Minibinder variants against a Nocardia beta/gamma crystallin

The target was a beta/gamma crystallin from Nocardia, possibly a single domain of the full protein. Its site was a face of strands and adjoining loops, rich in aromatic side chains and dotted with charges. The binder was a helical miniprotein of 69 residues.

Target sequence: MTRSALRRTVAMIGAGGALAGAVVAGAGVAAAAEVPAYGNVRYVFCSDVQADNEITYYDALGKRDEVVTLTDPMEGDRWCRNVDAFFVKKSYIWSAIAHPEARYAYAAVYVNGKLVARDEDRSTYGYASAHAM

Starting binder sequence: SKEELISKAKEFFKNLYIIIEKIISELKKEAEKKSSEAVKEFRIFKRIVYDTYNHAIVDTLEYIEDKYD

Folding the sequences together gives this model.
């Protein structure tokens, strides 16, 4: 009985523990990681390494993990690439870019033309993740 | 209600994110003081932590959406 109640308490805490409010950096980012039905999403990925970037993003079919070459030259010996996606139903998304040799990384998400999430890393660590802030 | 559960889940993840950011910031500073090898280990840890967090929030919110419609 006590162990049964403990398991139910743990399960409720796990599910209930996911029910916390979003106030500070970005209620909008967790909420802005939300894409309304018929939403247009643009992902922006940048690095100082052009090839072999591992990117993560979502499209209407789900989560995508790809290795890409960044196509758009930018100032400061950097490269960027956009990925566009359209969502028929309300969806929740995040994105990321990683390269083990990168010294600069940037990820951004626009929903219907509005910047809703971004991350930038200028250290010797090449990972940026656009998500709830 | 579904909307109430979504709102509470977002609140939980926002508070968790604040805690994660503090821990990551402290670990970064410690790694930078130690060695380049420690920084490399920190990079891997940071990626795992944020990927896990991002998966958890999306999976939780989608689960709630599916269960109630």
């Amino acid at each position: 009985m006590t162990r049964s109640a403990l398991r139910r308490t743990v399960a409720m805490i796990g599910a209930g523990g996911a029910l916390a409010g979003a106030v500070v950096a970005g209620a909008g980012v967790a909420a802005a990681a939300e894409v309304p039905a018929y939403g247009n999403v643009r992902y922006v990925f940048c690095s100082d390494v052009q090839a072999d970037n591992e990117i993560t993003y979502y499209d209407a079919l789900g989560k995508r993990d790809e290795v890409v070459t960044l196509t758009d030259p930018m100032e400061g010996d950097r490269w960027c690439r956009n990925v566009d996606a359209f969502f028929v139903k309300k969806s929740y998304i995040w994105s990321a870019i990683a390269h083990p040799e990168a010294r600069y990384a940037y990820a951004a998400v626009y929903v219907n033309g509005k910047l809703v999430a971004r991350d930038e890393d200028r250290s010797t660590y090449g990972y940026a993740s656009a998500h709830a802030m | 209600s579904k909307e109430e559960l979504i709102s509470k889940a977002k609140e939980f993840f926002k508070n968790l994110y604040i805690i994660i950011e503090k821990i990551i910031s402290e670990l970064k500073k410690e790694a930078e003081k130690k060695s380049s090898e420690a920084v490399k280990e920190f990079r891997i840890f940071k990626r795992i932590v944020y990927d896990t967090y991002n998966h958890a929030i999306v999976d939780t919110l989608e689960y709630i959406e599916d269960k109630y419609d």

All structures and binding outcomes here were computed, not measured. At the start, binder helix 2 lay along target Y92, W94, Y125, Y127 and H131, while helix 1 mainly met the target's alanine-rich stretch around A20. Each step made one or two replacements in the baseline, meaning the best design up to that point.

1. The modeled complex suggested that K8L/F12L did not change binding relative to the starting baseline. Both binder residues had formed backbone hydrogen bonds with target A20, and F12 had also rested on L19 and A20. The pose shifted, neither leucine held a contact, and binder I57 met target A31. The A20 bonds therefore seemed dispensable.

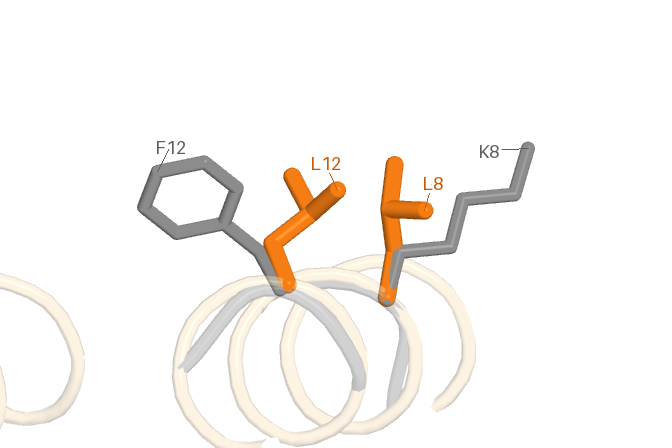
K8L/F12L is shown with the old binder laid onto the new pose, old side chains gray and new ones orange; target residues, blue in close-ups, are too distant to appear. The close-ups each come from a single predicted structure, whose polar contacts are dashed; the text counts only contacts that most of the models share.

2. Introduced into the binder, A9K/K14A gave a predicted affinity that was conserved, and the baseline stood. Binder A9 had only grazed target A18 to A20, and lysine found no steady partner. Shortening K14 removed its packing on target A22, leaving a faint contact with M133 in a shifted pose.

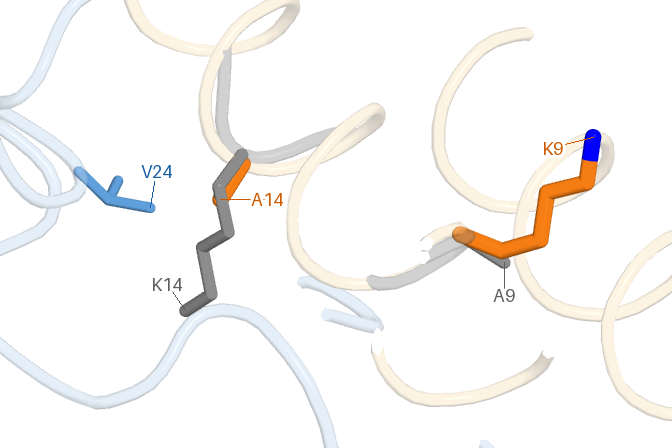
A9K/K14A is shown near target V24, with the old binder laid onto the new pose.

3. Y17L was evaluated for its effect on binding, and the computed call was neutral, so it was not kept. The binder's tyrosine had lain against target H131 and M133, whereas leucine reached only M133 as the pose moved. An aromatic ring was apparently optional here.

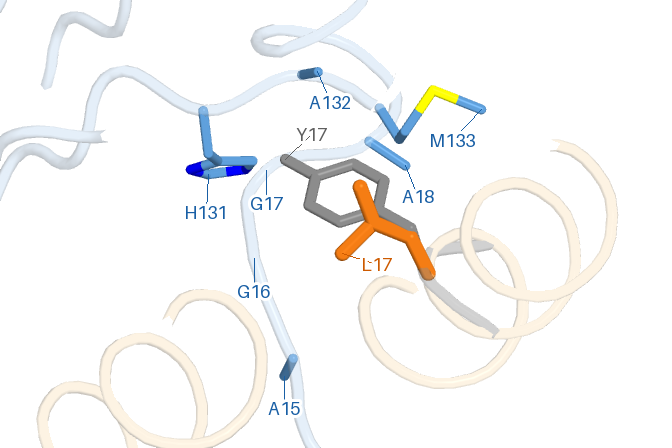
Y17L is shown near target A15 to A18 and H131 to M133, with the old binder overlaid on the new pose.

4. Modeled next was K8M/E11W, which appeared to leave binding unaffected and was set aside. Binder K8 and E11 lost their backbone hydrogen bonds to target A20 and G21. Despite their added hydrophobic surface, neither new side chain settled on the target in the altered pose.

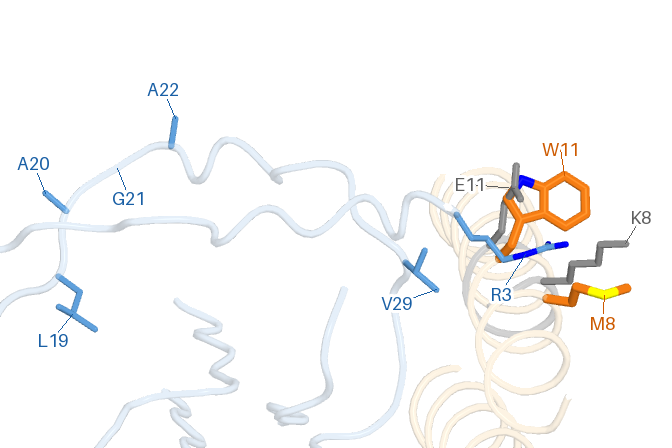
K8M/E11W is shown with target R3, L19 to A22 and V29.

5. The E62R/I64M replacements spared predicted affinity, leaving the baseline in place. Binder E62 had hardly reached target Y92, while arginine, in a shifted pose, lay against it and hydrogen-bonded to its backbone. Position 64 had no lasting contact before or after. The contacts did not explain why the new bond brought no gain.

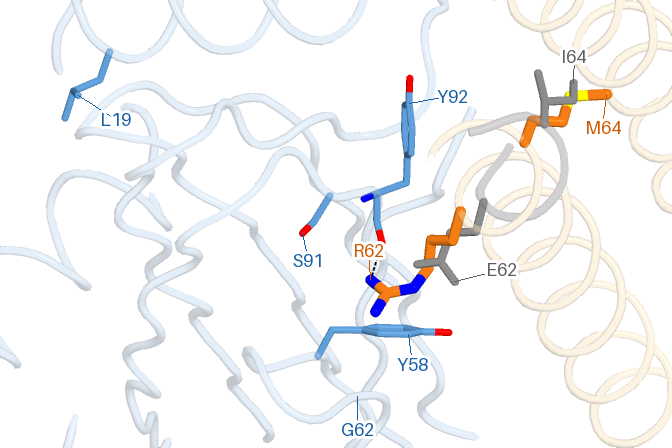
E62R/I64M is shown with target L19, Y58, G62, S91 and Y92.

6. The prediction was that K8E left binding unchanged, and it was not adopted. The backbone bond to target A20 vanished again as the pose moved, and binder R47 gained packing against target E54. Tolerance of even a charge reversal suggested that binder side chain 8 mattered little.

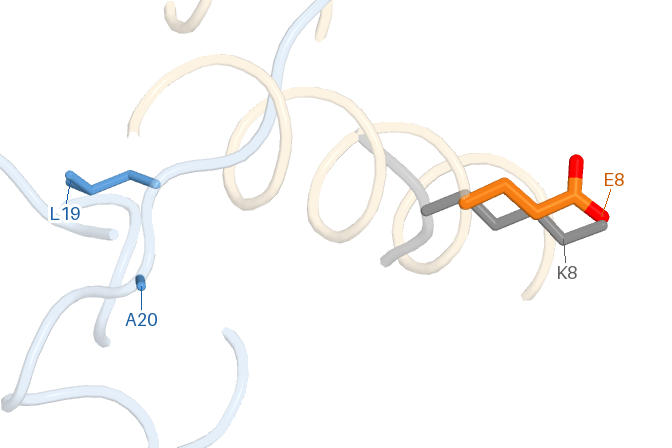
K8E is shown with target L19 and A20.

7. The modeled complex suggested that E62N tightened binding, and it became the baseline. Where glutamate had skimmed target Y92, asparagine packed against it and hydrogen-bonded to its backbone. The pose shifted, costing binder Y50 its contact with target H131 and binder E65 its hydrogen bond to Y92. An amide can donate a hydrogen bond where a carboxylate cannot, but arginine had made similar contacts without benefit alongside I64M, so small size or neutrality may also have counted.

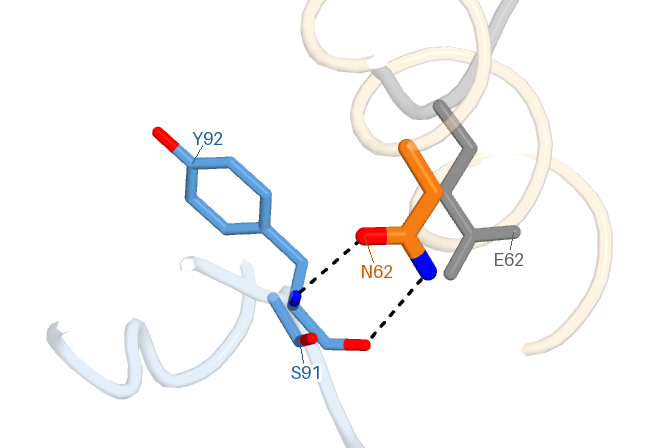
E62N is shown with target S91 and Y92.

8. Introduced into this baseline, I57P gave a predicted affinity that was severely compromised, and it was dropped. Binder I57 had touched target A31 and A32, and proline kept only A31. In the shifted pose, binder K14 met target V29, but binder D51 lost its packing on target W94. Proline lacks the backbone NH that a helix relies on, so it probably distorted helix 2.

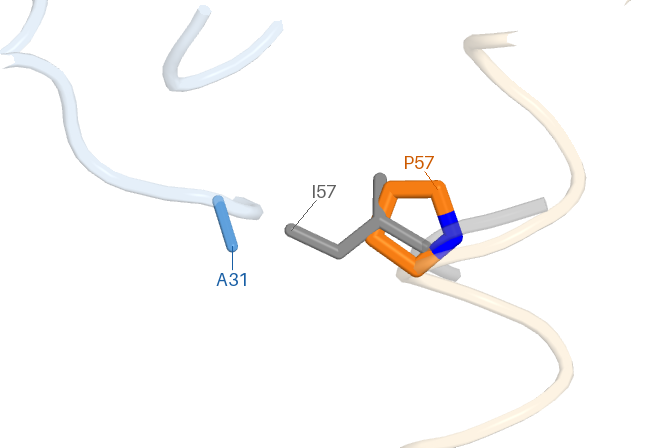
I57P is shown with target A31, the old binder overlaid on the new pose.

9. S36E/H55D was evaluated, and the computed call on binding was favorable, so both replacements were carried forward. Binder H55 had only brushed target Y58, K63 and W94. With the pose adjusted, aspartate formed a salt bridge with K63 and both packed and hydrogen-bonded with W94, although binder D51 lost packing on target Y127 and binder N54 lost a backbone bond with W94. Position 36 had no steady contact either way. An acid facing lysine seemed the likelier cause, but neither replacement was tested alone.

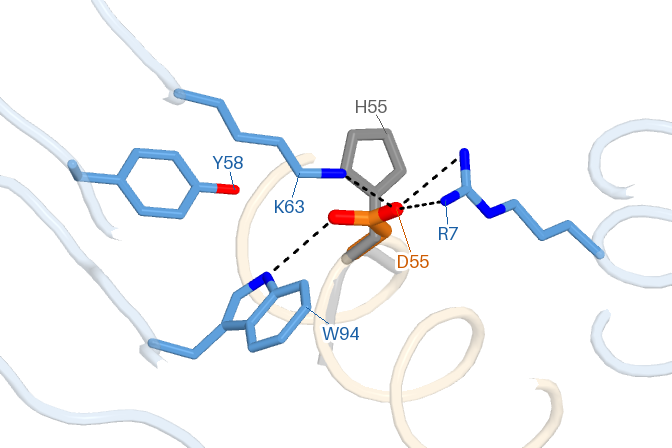
H55D is shown with target R7, Y58, K63 and W94, the old binder overlaid on the new pose.

10. Modeled in this step was I44W, which appeared to leave binding unaffected and was not retained. The pose shifted, but the binder's tryptophan leaned on target Y125 as isoleucine had. Its extra bulk found no further steady partner.

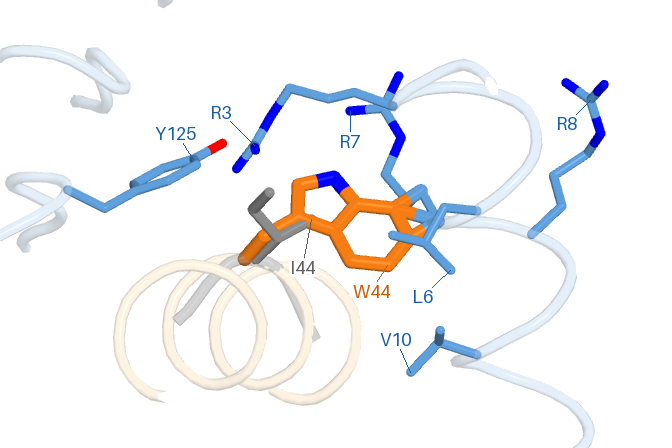
I44W is shown with target Y125 and residues including R3 and R7, the old binder overlaid on the new pose.

11. The D55T replacement spared predicted affinity, and aspartate stayed in the baseline. Threonine exchanged the salt bridge with target K63 for a hydrogen bond and let go of W94. Among other changes in the shifted pose, binder N54 regained its backbone bond with W94 and binder D59 bonded to target Y58. A neutral polar partner for K63 seemed sufficient, perhaps helped by these compensations.

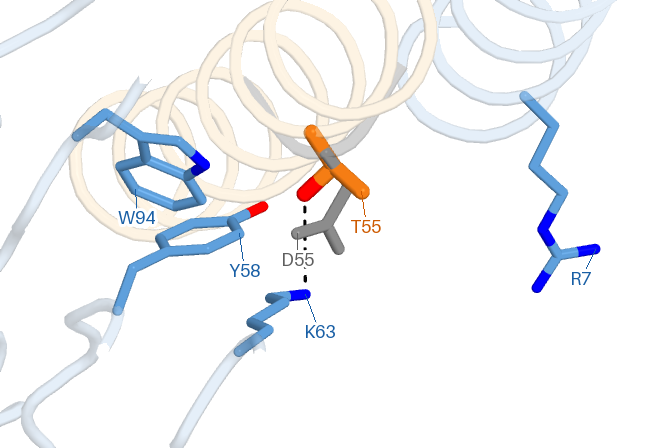
D55T is shown with target R7, Y58, K63 and W94.

12. The prediction was that R43Q greatly strengthened binding, and it joined the baseline. Arginine had formed a salt bridge with target D121 and a hydrogen bond to the T124 backbone. Glutamine hydrogen-bonded to D121 and the Y125 backbone, still packing against S123 and Y125. As the pose shifted, binder E36 formed a salt bridge with target R103, and binder V39 and K40 settled on target T124 and Y125. The shorter side chain plausibly let this end of helix 2 seat more closely.

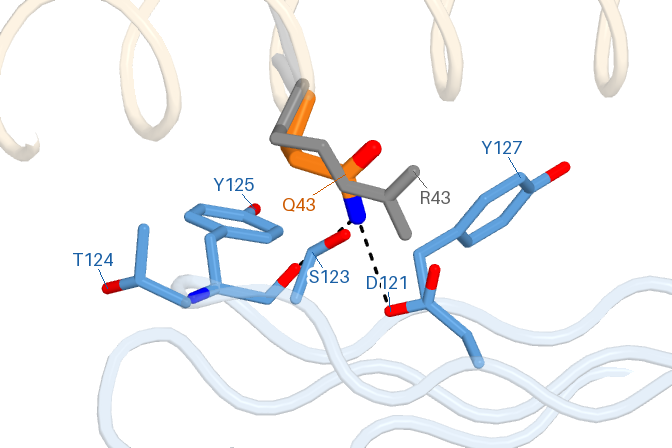
R43Q is shown with target D121, S123, T124, Y125 and Y127.

13. The modeled complex suggested that Y17H did not change binding, so the baseline held. Histidine preserved the contact with target H131 and added a hydrogen bond to the M133 backbone. As with leucine earlier, binder position 17 seemed permissive.

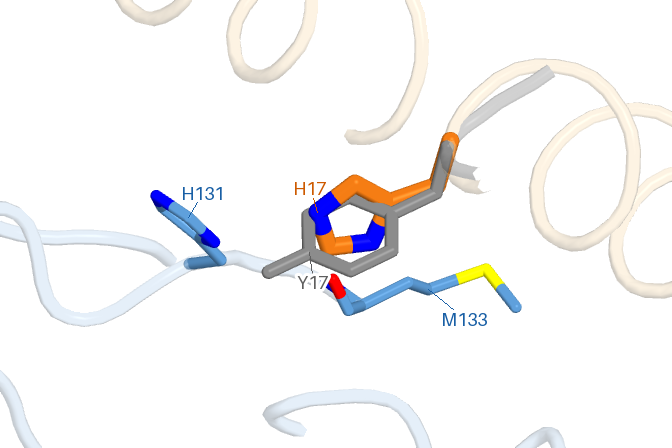
Y17H is shown with target H131 and M133.

14. Introduced into the binder, Q43I gave a predicted affinity that was compromised, and glutamine was kept. Isoleucine still touched target Y125, but its side chain could not hydrogen-bond to D121 or the Y125 backbone. Binder K40 and R47 also lost their packing on Y125. Hydrophobic contact alone apparently served this polar spot less well.

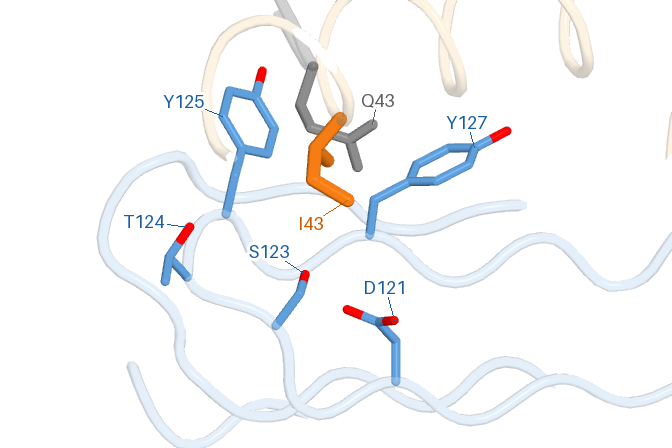
Q43I is shown with target D121, S123, T124, Y125 and Y127.

15. K14V/V58E was evaluated, and the computed call on binding was strongly unfavorable, leaving the baseline unchanged. Binder V58 had nestled among target Y58, Y92, I93 and W94. Glutamate kept only target Y58, hydrogen-bonding to it, and in the shifted pose binder D51 came off W94. Binder V14 rested on target M133, which lysine had only grazed. A charge in a hydrophobic pocket was the likely cost, although the replacements were not separated.

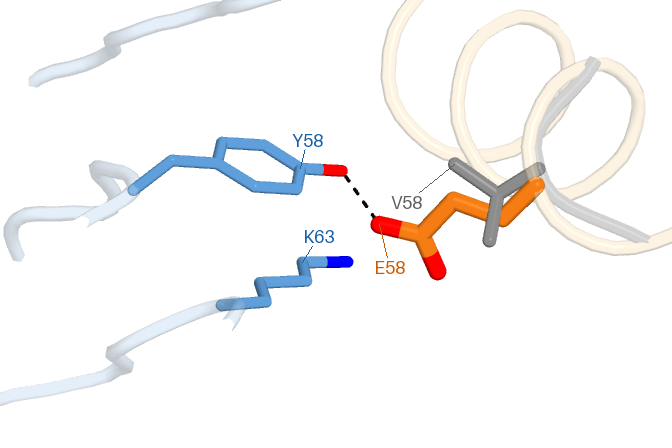
V58E is shown with target Y58 and K63, the old binder overlaid on the new pose.

16. Modeled here was K46Y, which appeared to impair binding severely and was discarded. Tyrosine kept lysine's contact with target Y127 and added Y125, which binder K28, E32 and F42 now also reached. However, binder E36 lost its salt bridge to target R103, and binder K10 came off target Y92 and M133. The ring may have reorganized the region around Y125 at their expense, though the contacts did not clearly explain so large a drop.

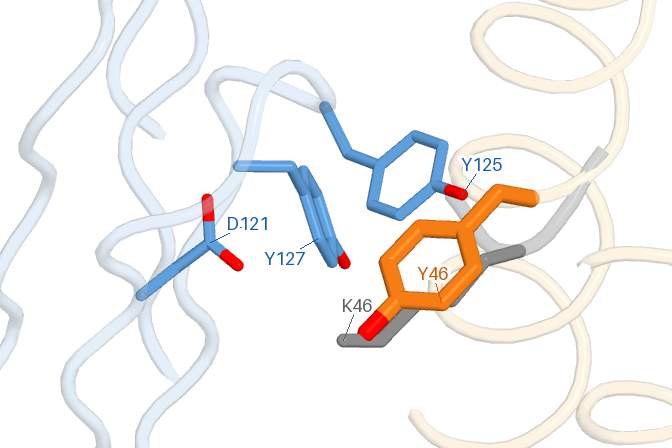
K46Y is shown with target D121, Y125 and Y127.

17. The I44R replacement spared predicted affinity and was not carried forward. Arginine lay against target Y125, as isoleucine and tryptophan had. Binder position 44 seemed to accept quite different side chains that offered the ring some surface.

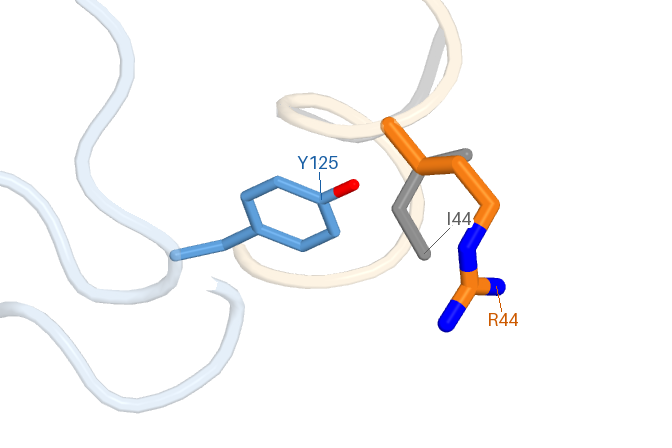
I44R is shown with target Y125.

18. The prediction was that Q43N weakened binding, so the baseline stood. Asparagine still touched target Y125, but hydrogen-bonded to S123 and the T124 backbone instead of D121 and the Y125 backbone. Binder V39 and K46 lost packing on target T124 and Y127, and binder N54 lost its bond to target H131. With the same amide on a chain one carbon shorter, reach was probably the difference.

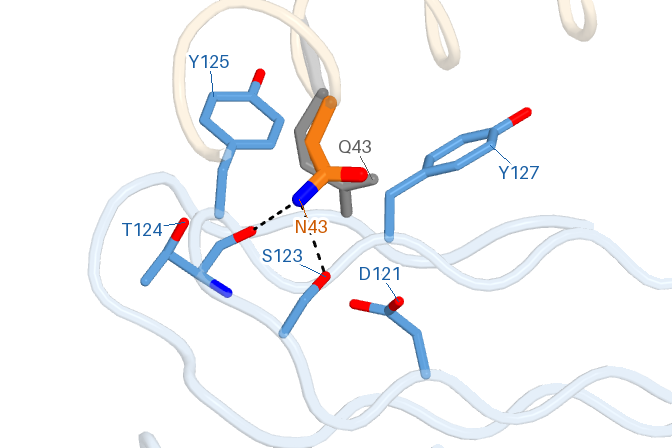
Q43N is shown with target D121, S123, T124, Y125 and Y127.

19. The modeled complex suggested that D51W/V58Y greatly loosened binding, and the pair was rejected. Binder W51 touched target T56, D65 and W94 but gave up aspartate's hydrogen bond to Y127. The new tyrosine kept target Y92, I93 and W94, lost target Y58, and extended to A32, A33 and H131. The pose shifted, and binder K46 and R47 lost packing on target Y127 and Y125, respectively. The two large rings may have displaced the helix, but their separate effects were unknown.

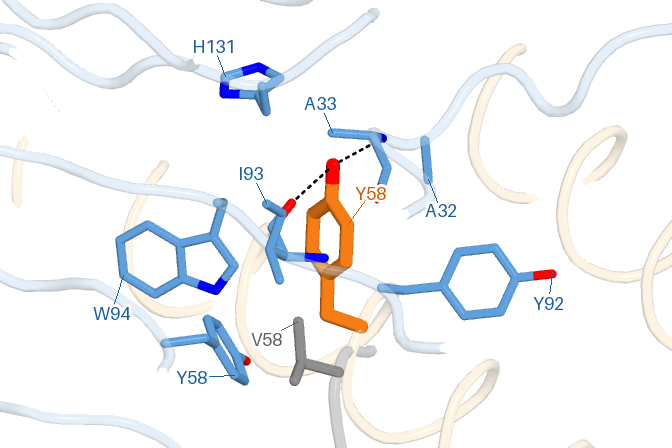
V58Y is shown with target A32, A33, Y58, Y92, I93, W94 and H131.

The best design overall was the baseline set in step 12, carrying S36E/R43Q/H55D/E62N. It was predicted to bind far better than the start, and its interface was modeled with confidence.

Final binder sequence: SKEELISKAKEFFKNLYIIIEKIISELKKEAEKKSEEAVKEFQIFKRIVYDTYNDAIVDTLNYIEDKYD

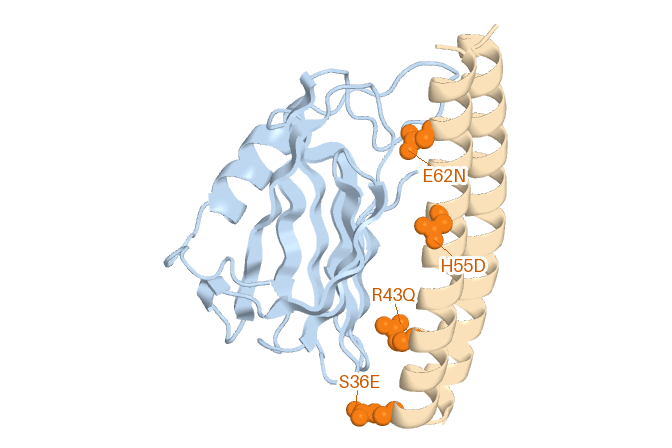
The whole final complex is shown with the target pale blue, the binder pale orange and the side chains that differ from the start as orange spheres.

The predictions favored a binder that presented an unbroken helix 2 to the target's aromatic face. At binder position 43 they preferred glutamine, which reached both target D121 and the Y125 backbone, over arginine, asparagine or isoleucine. They also favored asparagine at 62 against target Y92, a short polar residue such as aspartate or threonine at 55 facing target K63, and compact, hydrophobic valine at 58. Glutamate at 36 paired with target R103, though it was never tested alone. Binder R47, Y50, D51 and N54 formed the middle of the interface, around target E54, W94, Y127 and H131, but were not varied singly either.

The tested helix 1 positions and binder position 44 tolerated change without predicted gain. The predictions argued against proline at 57 and tyrosine at 46 and, on the evidence of paired replacements only, against an acid at 58 or large rings at 51 and 58.